The binder covers a largely helical surface of an ankyrin repeat domain-containing protein from the Bacteroidota/Chlorobiota group, where aliphatic side chains and tryptophans lie among polar and charged groups. The binder is a three-helix minibinder of 67 residues. Every structure and binding effect described here is computed, not measured.

Target sequence: MKFKFALHLLLVFTLFLFDHGFTQDNINNDSLVESFVNDNNTNKIDSLIRVNGINKTYFNNSHTLLTLAISNSNLNLVKYLVEKVANVNIVLNTFTPLIQCAIYDKNTIAEYLLTHGAIVDGYNIHLWLWKSPLCKTSRNYSD

Starting binder: SEIAKELKFLQLIKAIFKAKQKLVKDGGLDPDDPDDRKIIIEKLKKVVKENGDEEDVKKILKILAAP

Structure prediction before any mutation:
């Protein structure tokens, strides 16, 4: 028996290969996901949505496909993801899509999100203002 | 018009973020220190009053005053 296969049940080997092939290196690589967004690769983006769901987080819970599309200034992809019911009010490490738009001057995308259910929430702004890692990183570690 | 008002409010939020980042990064203030937080709040109130219209100033002062 080559490759040490105990072939009593093919189901066990199928589940093992399925787990290794589908969940890890090829579909969930953050750099690869970002490249699909940057290249506007709709087929690959649709595959990510089917496998992981529209609101899957990437880059250590700092991004979704929607927030990556915002980072890429890709209004058409933002519209596409919103049509597929992406969470426009998702909170990622105190950031929301609207806060991201404000900080990085994505005014056209912000206008679209505001007309499609995004809200300016005072509690989320308070939390972001005082608890955001961006406000703390350079001071807490520097000297 | 309503969207335009919300977009203007978001620009004020950006100005507050930049001012806070400058106070923390360049000014040496720690937002987790209660005394430094009071200083940060007072300086951010000034930024808000200088850059926002009356309605937006009122909204932001409420957010800054929240516990």
């Amino acid at each position: 028996m080559k490759f040490k296969f105990a072939l009593h049940l093919l189901l066990v080997f199928t589940l093992f290969l399925f787990d290794h092939g589908f969940t890890q290196d090829n579909i969930n690589n953050d750099s690869l996901v970002e490249s699909f967004v940057n290249d506007n690769n709709t087929n690959k983006i649709d595959s990510l949505i089917r496998v992981n769901g529209i609101n899957k987080t990437y880059f250590n819970n700092s991004h979704t496909l929607l927030t990556l599309a915002i980072s890429n200034s890709n209004l058409n992809l933002v519209k596409y993801l919103v049509e597929k019911v992406a969470n426009v009010n998702i909170v990622l490490n105190t950031f929301t899509p609207l806060i991201q738009c404000a900080i990085y001057d994505k005014n056209t995308i912000a206008e679209y999100l505001l007309t499609h259910g995004a809200i300016v929430d005072g509690y989320n702004i308070h939390l972001w203002l005082w608890k955001s890692p961006l406000c703390k990183t350079s001071r807490n570690y520097s000297d | 018009s309503e969207i335009a008002k919300e977009l203007k409010f978001l620009q004020l939020i950006k100005a507050i973020f930049k001012a806070k980042q400058k106070l923390v990064k360049d000014g040496g203030l720690d937002p987790d220190d209660p005394d430094d937080r009071k200083i940060i709040i007072e300086k951010l109130k000034k930024v808000v009053k200088e850059n926002g219209d009356e309605e937006d100033v009122k909204k932001i002062l409420k957010i800054l005053a929240a516990p």

Below, residues numbered up to 67 belong to the binder, and higher numbers to the target.

## Step 1: positions 40 and 64

The replacements are I to V at position 40, in helix 2, and L to N at position 64, in helix 3. I40 packs against target W130, while L64 grazes L129 and W130. The variant ranks worse than the starting design, which remains the running best. Neither new residue keeps a steady contact, and binder K20 and P31 also leave W130, suggesting poorer cover of its ring.

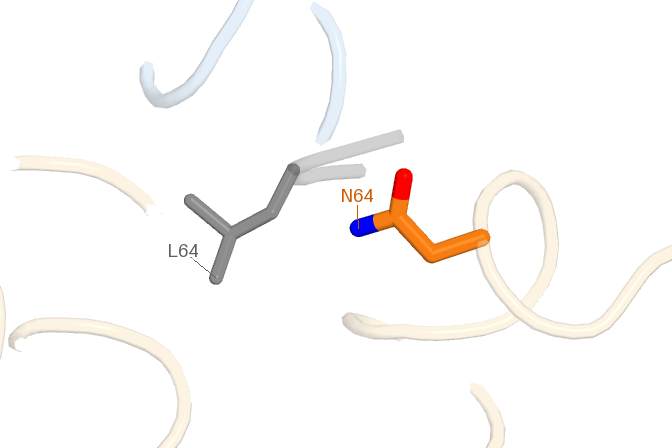
L to N at position 64, with the old binder overlaid on the new pose (old side chain gray, new orange; target residues, blue elsewhere, are too distant to draw). In every panel, a dashed line is a polar contact in that particular model; the text counts only contacts that most of the models share.

## Step 2: positions 7 and 67

L to K at position 7 changes a helix 1 residue lying against target A110, E111 and L114. P to A at position 67 changes the terminal residue, which hydrogen-bonds to H126 through the backbone. The predicted effect is negative. K7 forms a salt bridge with E111 but leaves A110 and L114, and A67 moves to W130. An exposed charge pair may not repay the lost packing and backbone bonds to H126.

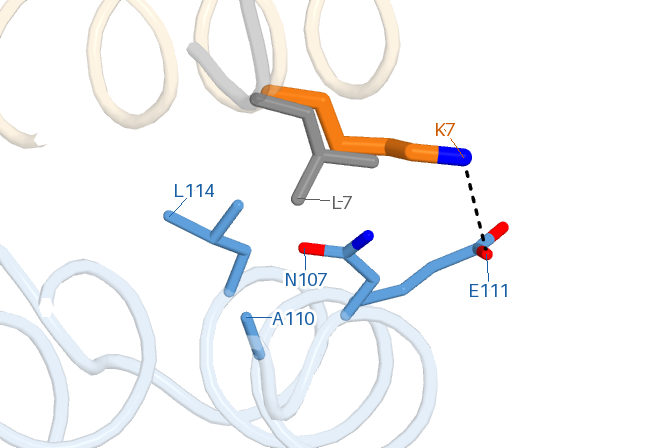
L to K at position 7, with target N107, A110, E111 and L114.

## Step 3: positions 7, 10 and 32

This step combines L to I at position 7, L to V at position 10 and D to E at position 32. L7 touches target A110, E111 and L114, L10 touches A102, and the loop residue D32 pairs with K136. The variant underperforms in silico. V10 keeps A102, but I7 loses A110 and E32 loses the salt bridge. Beta-branched side chains may suit this helix less than leucine does.

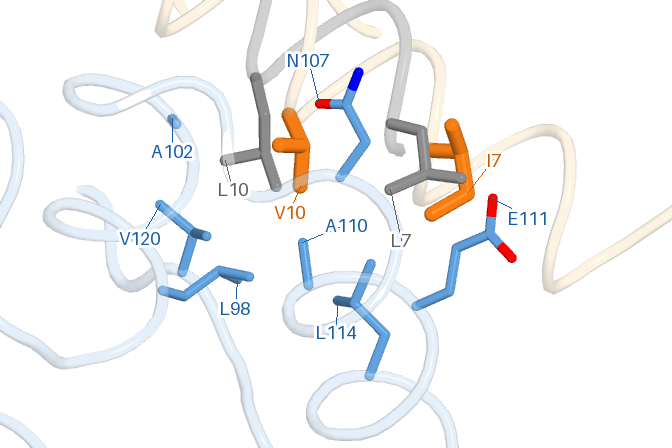
L to I at position 7 and L to V at position 10, near target A102, A110, E111 and L114.

## Step 4: positions 3 and 17

Helix 1 takes I to T at position 3 and F to A at position 17. I3 rests on target E111, L114 and T115, and F17 on I103, W128, L134 and C135. The pair ranks better and becomes the running best. T3 keeps E111 and L114, A17 keeps only W128, and binder E6 gains V120. Smaller side chains may let the helix settle more comfortably, though neither replacement is tested alone.

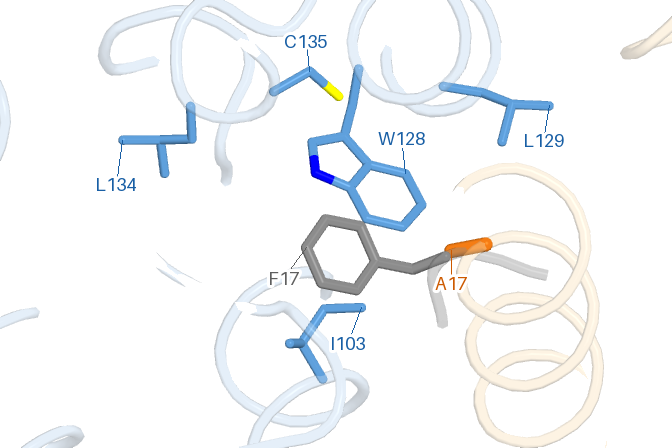
F to A at position 17, with target I103, W128, L134 and C135.

## Step 5: positions 9 and 66

F to D at position 9 comes with A to I at position 66. F9 lies on target V120, and A66, in the binder's tail, on H126. The predicted effect is strongly negative. I66 keeps H126 and adds a backbone hydrogen bond, whereas D9 has no lasting contact. The likelier cause is exchanging a ring for a carboxylate beside nonpolar valine.

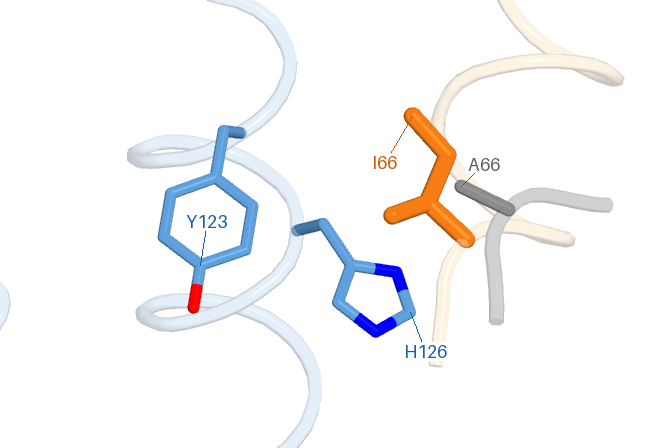
A to I at position 66, with target Y123 and H126.

## Step 6: positions 10 and 11

Here the replacements are L to Y at position 10 and Q to T at position 11. L10 sits among target L98, A102 and V120, and Q11 hydrogen-bonds to N107. The variant ranks far worse. Y10 packs widely and bonds to the backbone of C101 and A102, but T11 loses N107, the pose shifts and binder T3 leaves E111 and L114. Tyrosine's bulk may displace the helix.

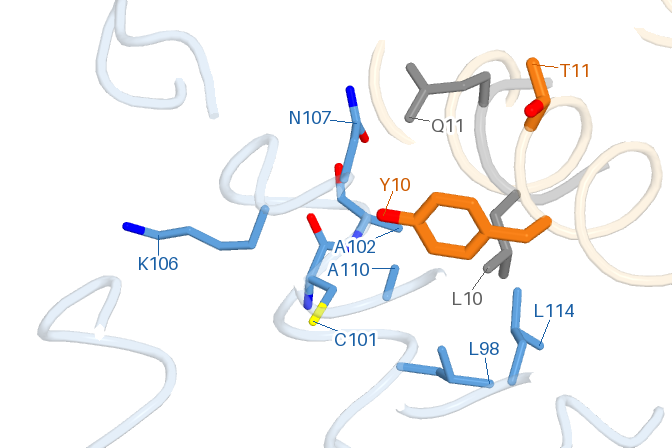
L to Y at position 10 and Q to T at position 11, near target L98, C101, A102 and N107.

## Step 7: positions 11, 18 and 25

Helix 1 receives Q to K at position 11 and K to R at positions 18 and 25. Q11 bonds to target N107, K18 touches S142, and K25 has no regular partner. The predicted effect is neutral, so the running best stands. K11 only brushes N107, R18 leaves S142, and R25 skims L134 and T137. The N107 bond appears dispensable.

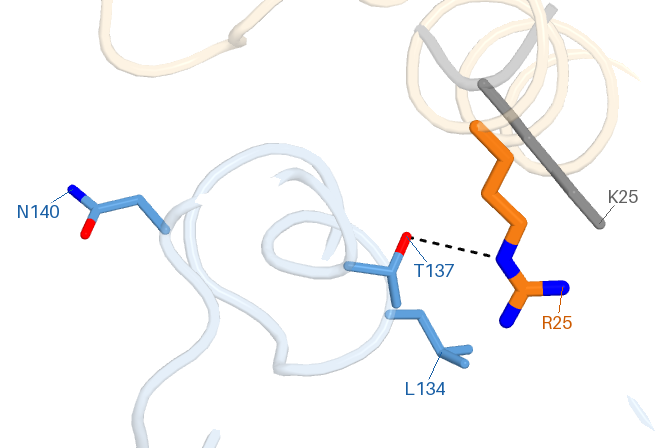
K to R at position 25, with target L134, T137 and N140.

## Step 8: positions 13 and 66

I to L at position 13 is paired with A to M at position 66. I13 meets target I125 and W128, and A66 meets H126. This design outperforms the running best in silico and takes its place. L13 keeps the same partners, while M66 extends across G122, Y123 and H126. Leucine's preference for helices and methionine's flexible, nonpolar reach could both contribute.

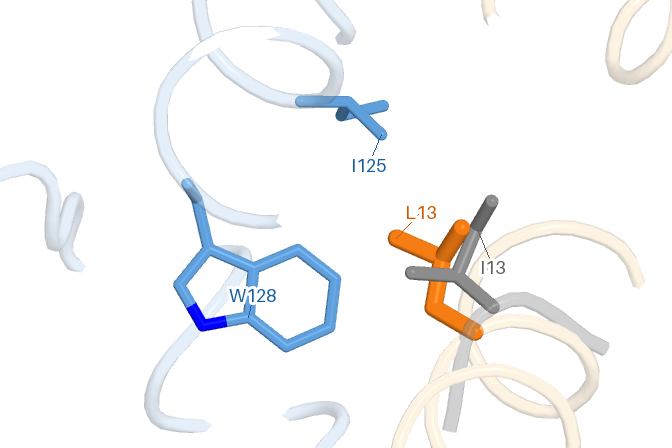
I to L at position 13, with target I125 and W128.

## Step 9: positions 10 and 13

The replacements are L to G at position 10, which touches target L98 and V120, and L to K at position 13, which touches I125 and W128. The variant ranks far worse. The binder cannot be placed reliably, so its contacts are unknown. Glycine plausibly leaves a cavity and loosens the helix, while lysine brings charge to a hydrophobic patch.

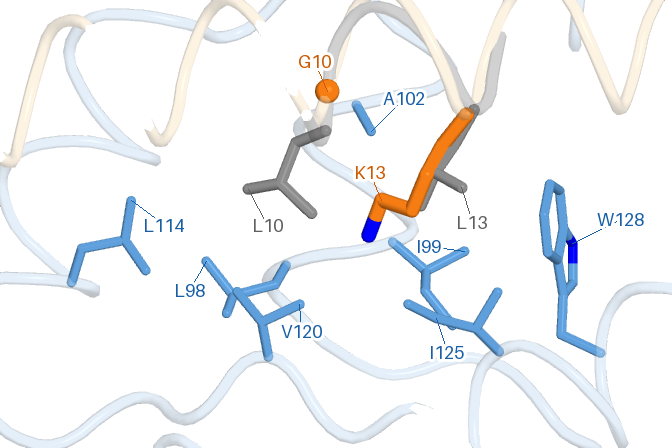
L to G at position 10 and L to K at position 13, overlaid on the earlier pose near target L98, V120, I125 and W128.

## Step 10: positions 7 and 11

L to Y at position 7 accompanies Q to V at position 11. In the running best, L7 leans on target N107 and Q11 hydrogen-bonds to it. The variant underperforms in silico by a wide margin. Y7 still touches N107, V11 does not, and binder K14 loses I103. Since step 7 tolerates losing the hydrogen bond, tyrosine's size or valine's branching is the more plausible problem.

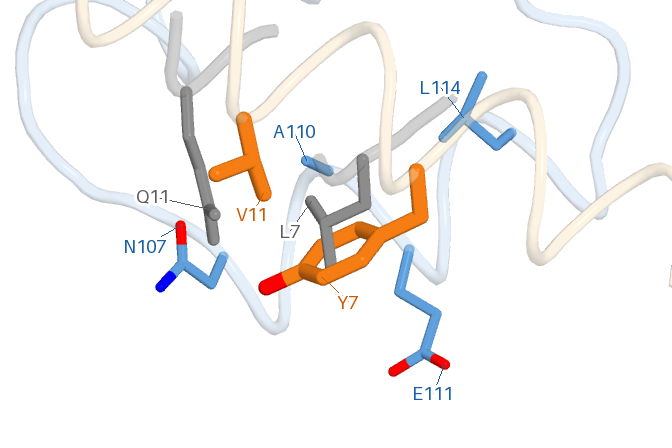
L to Y at position 7 and Q to V at position 11, with target N107, A110, E111 and L114.

## Step 11: positions 11 and 14

This step makes Q to Y at position 11 and K to N at position 14. Q11 bonds to target N107, while K14 lies along I103 and forms a salt bridge with D105. The predicted effect is strongly negative. Y11 retains a bond to N107, and N14 bonds to D105 and the A102 backbone. These neutral bonds probably cannot substitute for lysine's charge and long aliphatic stem, although Y11 may share the blame.

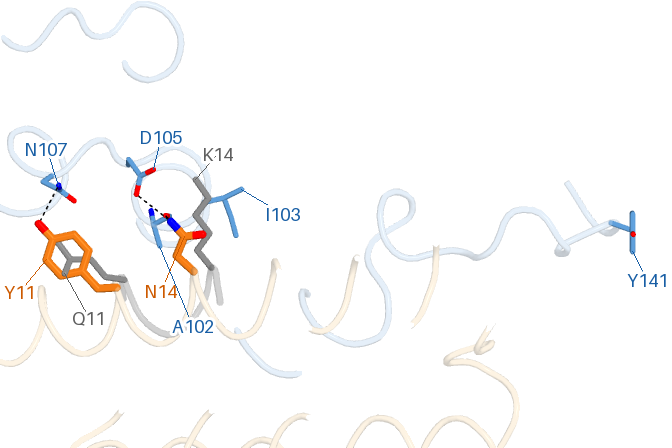
Q to Y at position 11 and K to N at position 14, with target A102, I103, D105 and N107.

## Step 12: positions 24, 54 and 60

The replacements are V to E at position 24, in helix 1, and E to P at position 54 and I to M at position 60, in helix 3. None of the old residues touches the target consistently. The variant ranks better and is carried forward. E24 just reaches target K136, while P54 and M60 stay off the interface. The contacts do not explain the gain.

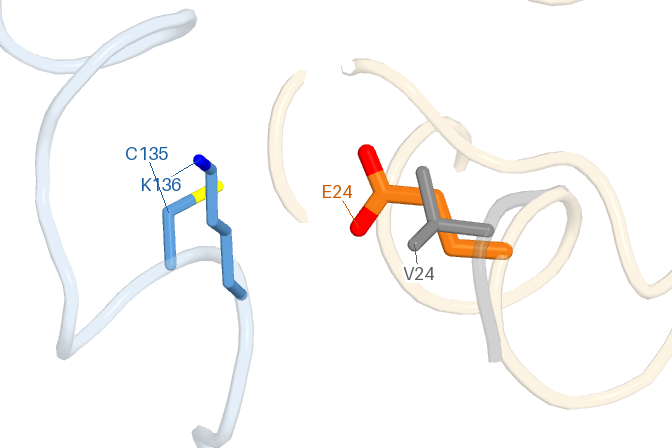
V to E at position 24, with target C135 and K136.

## Step 13: positions 21 and 59

Q to M at position 21 joins K to Q at position 59. Q21 hydrogen-bonds to the backbone of target S138 and R139, and K59 has no stable contact. The variant ranks about level with the running best, which is kept. M21 packs against S138 and Y141, and Q59 grazes V120. The hydrogen bonds to this loop seem to contribute little.

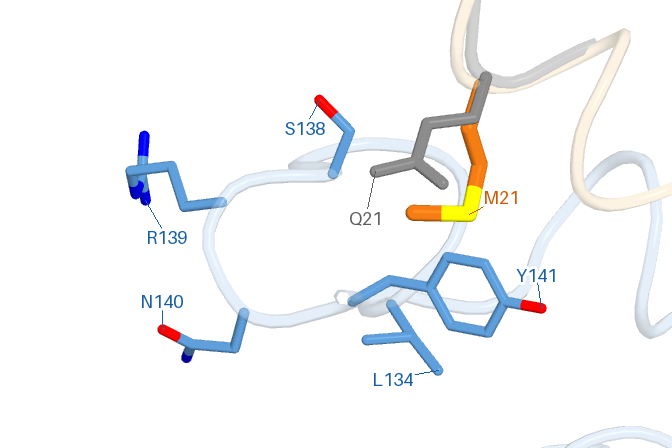
Q to M at position 21, with target S138, R139 and Y141.

## Step 14: positions 9 and 40

F to Q at position 9 is tried with I to V at position 40. F9 covers target V120, and I40 meets W130. The result ranks far worse. Q9 hardly reaches V120, and V40 stays on W130, though binder P31 leaves it. As in step 5, a polar residue at position 9 seems costly, but V40 also appears in step 1 and may contribute.

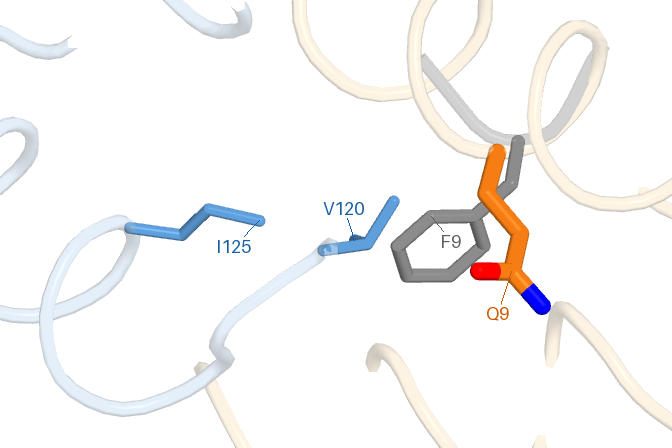
F to Q at position 9, with target V120 and I125.

## Step 15: positions 6 and 21

The replacements are E to Q at position 6, which lies against target L114 and V120, and Q to M at position 21, which bonds to the S138 and R139 backbone. The predicted effect is neutral, and neither is kept. Q6 preserves the packing, suggesting that shape matters more than charge there. M21 now has no steady partner, again implying a permissive position.

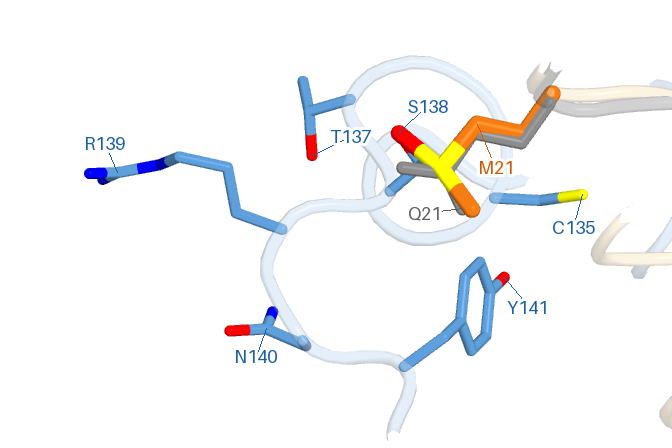
Q to M at position 21, with target S138, R139, N140 and Y141.

## Step 16: positions 8, 26 and 41

K to A at position 8 and D to E at position 26 alter helix 1 residues with no regular target contact. I to T at position 41 alters a helix 2 residue resting on target W130. The variant underperforms in silico. A8 and E26 remain uninvolved, T41 scarcely touches W130, and binder R37 approaches the like-charged K131. Reduced nonpolar cover of the tryptophan is the likeliest reason.

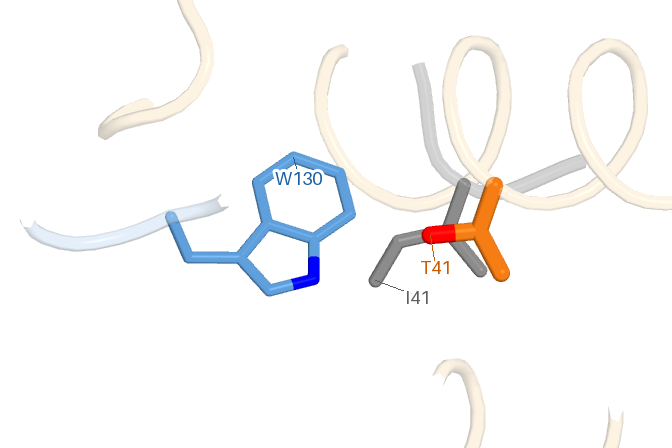
I to T at position 41, with target W130.

## What the target wants

The best design overall comes from step 12 and carries the replacements of steps 4, 8 and 12. It ranks far better than the start, with a confidently predicted interface.

Final binder: SETAKELKFLQLLKAIAKAKQKLEKDGGLDPDDPDDRKIIIEKLKKVVKENGDPEDVKKMLKILAMP

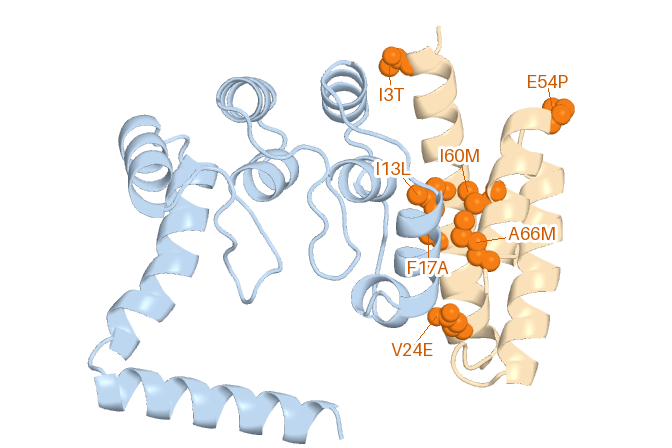
The final complex, with the target pale blue, the binder pale orange and side chains that differ from the start as orange spheres.

Every step changes several residues, so these preferences are inferences. The predictions favor a hydrophobic face on helix 1: leucine at position 7 against target A110 and L114, phenylalanine at 9 on V120, and leucines at 10 and 13 against A102, I125 and W128. They also favor lysine at 14 to pair with D105, and accommodate small residues at 3 and 17.

Elsewhere, they favor isoleucines at binder positions 40 and 41 against target W130, and a tail that spans G122, Y123 and H126 with I63 and M66 while keeping its backbone bonds to H126. Binder positions 6, 18, 21, 25 and 59 tolerate the replacements tried.

The predictions argue against polar or charged residues at binder positions 9 and 13, tyrosine at 7 or 10, shrinking position 10, and uncovering target W130. New hydrogen bonds or salt bridges are not expected to compensate for disturbed hydrophobic packing.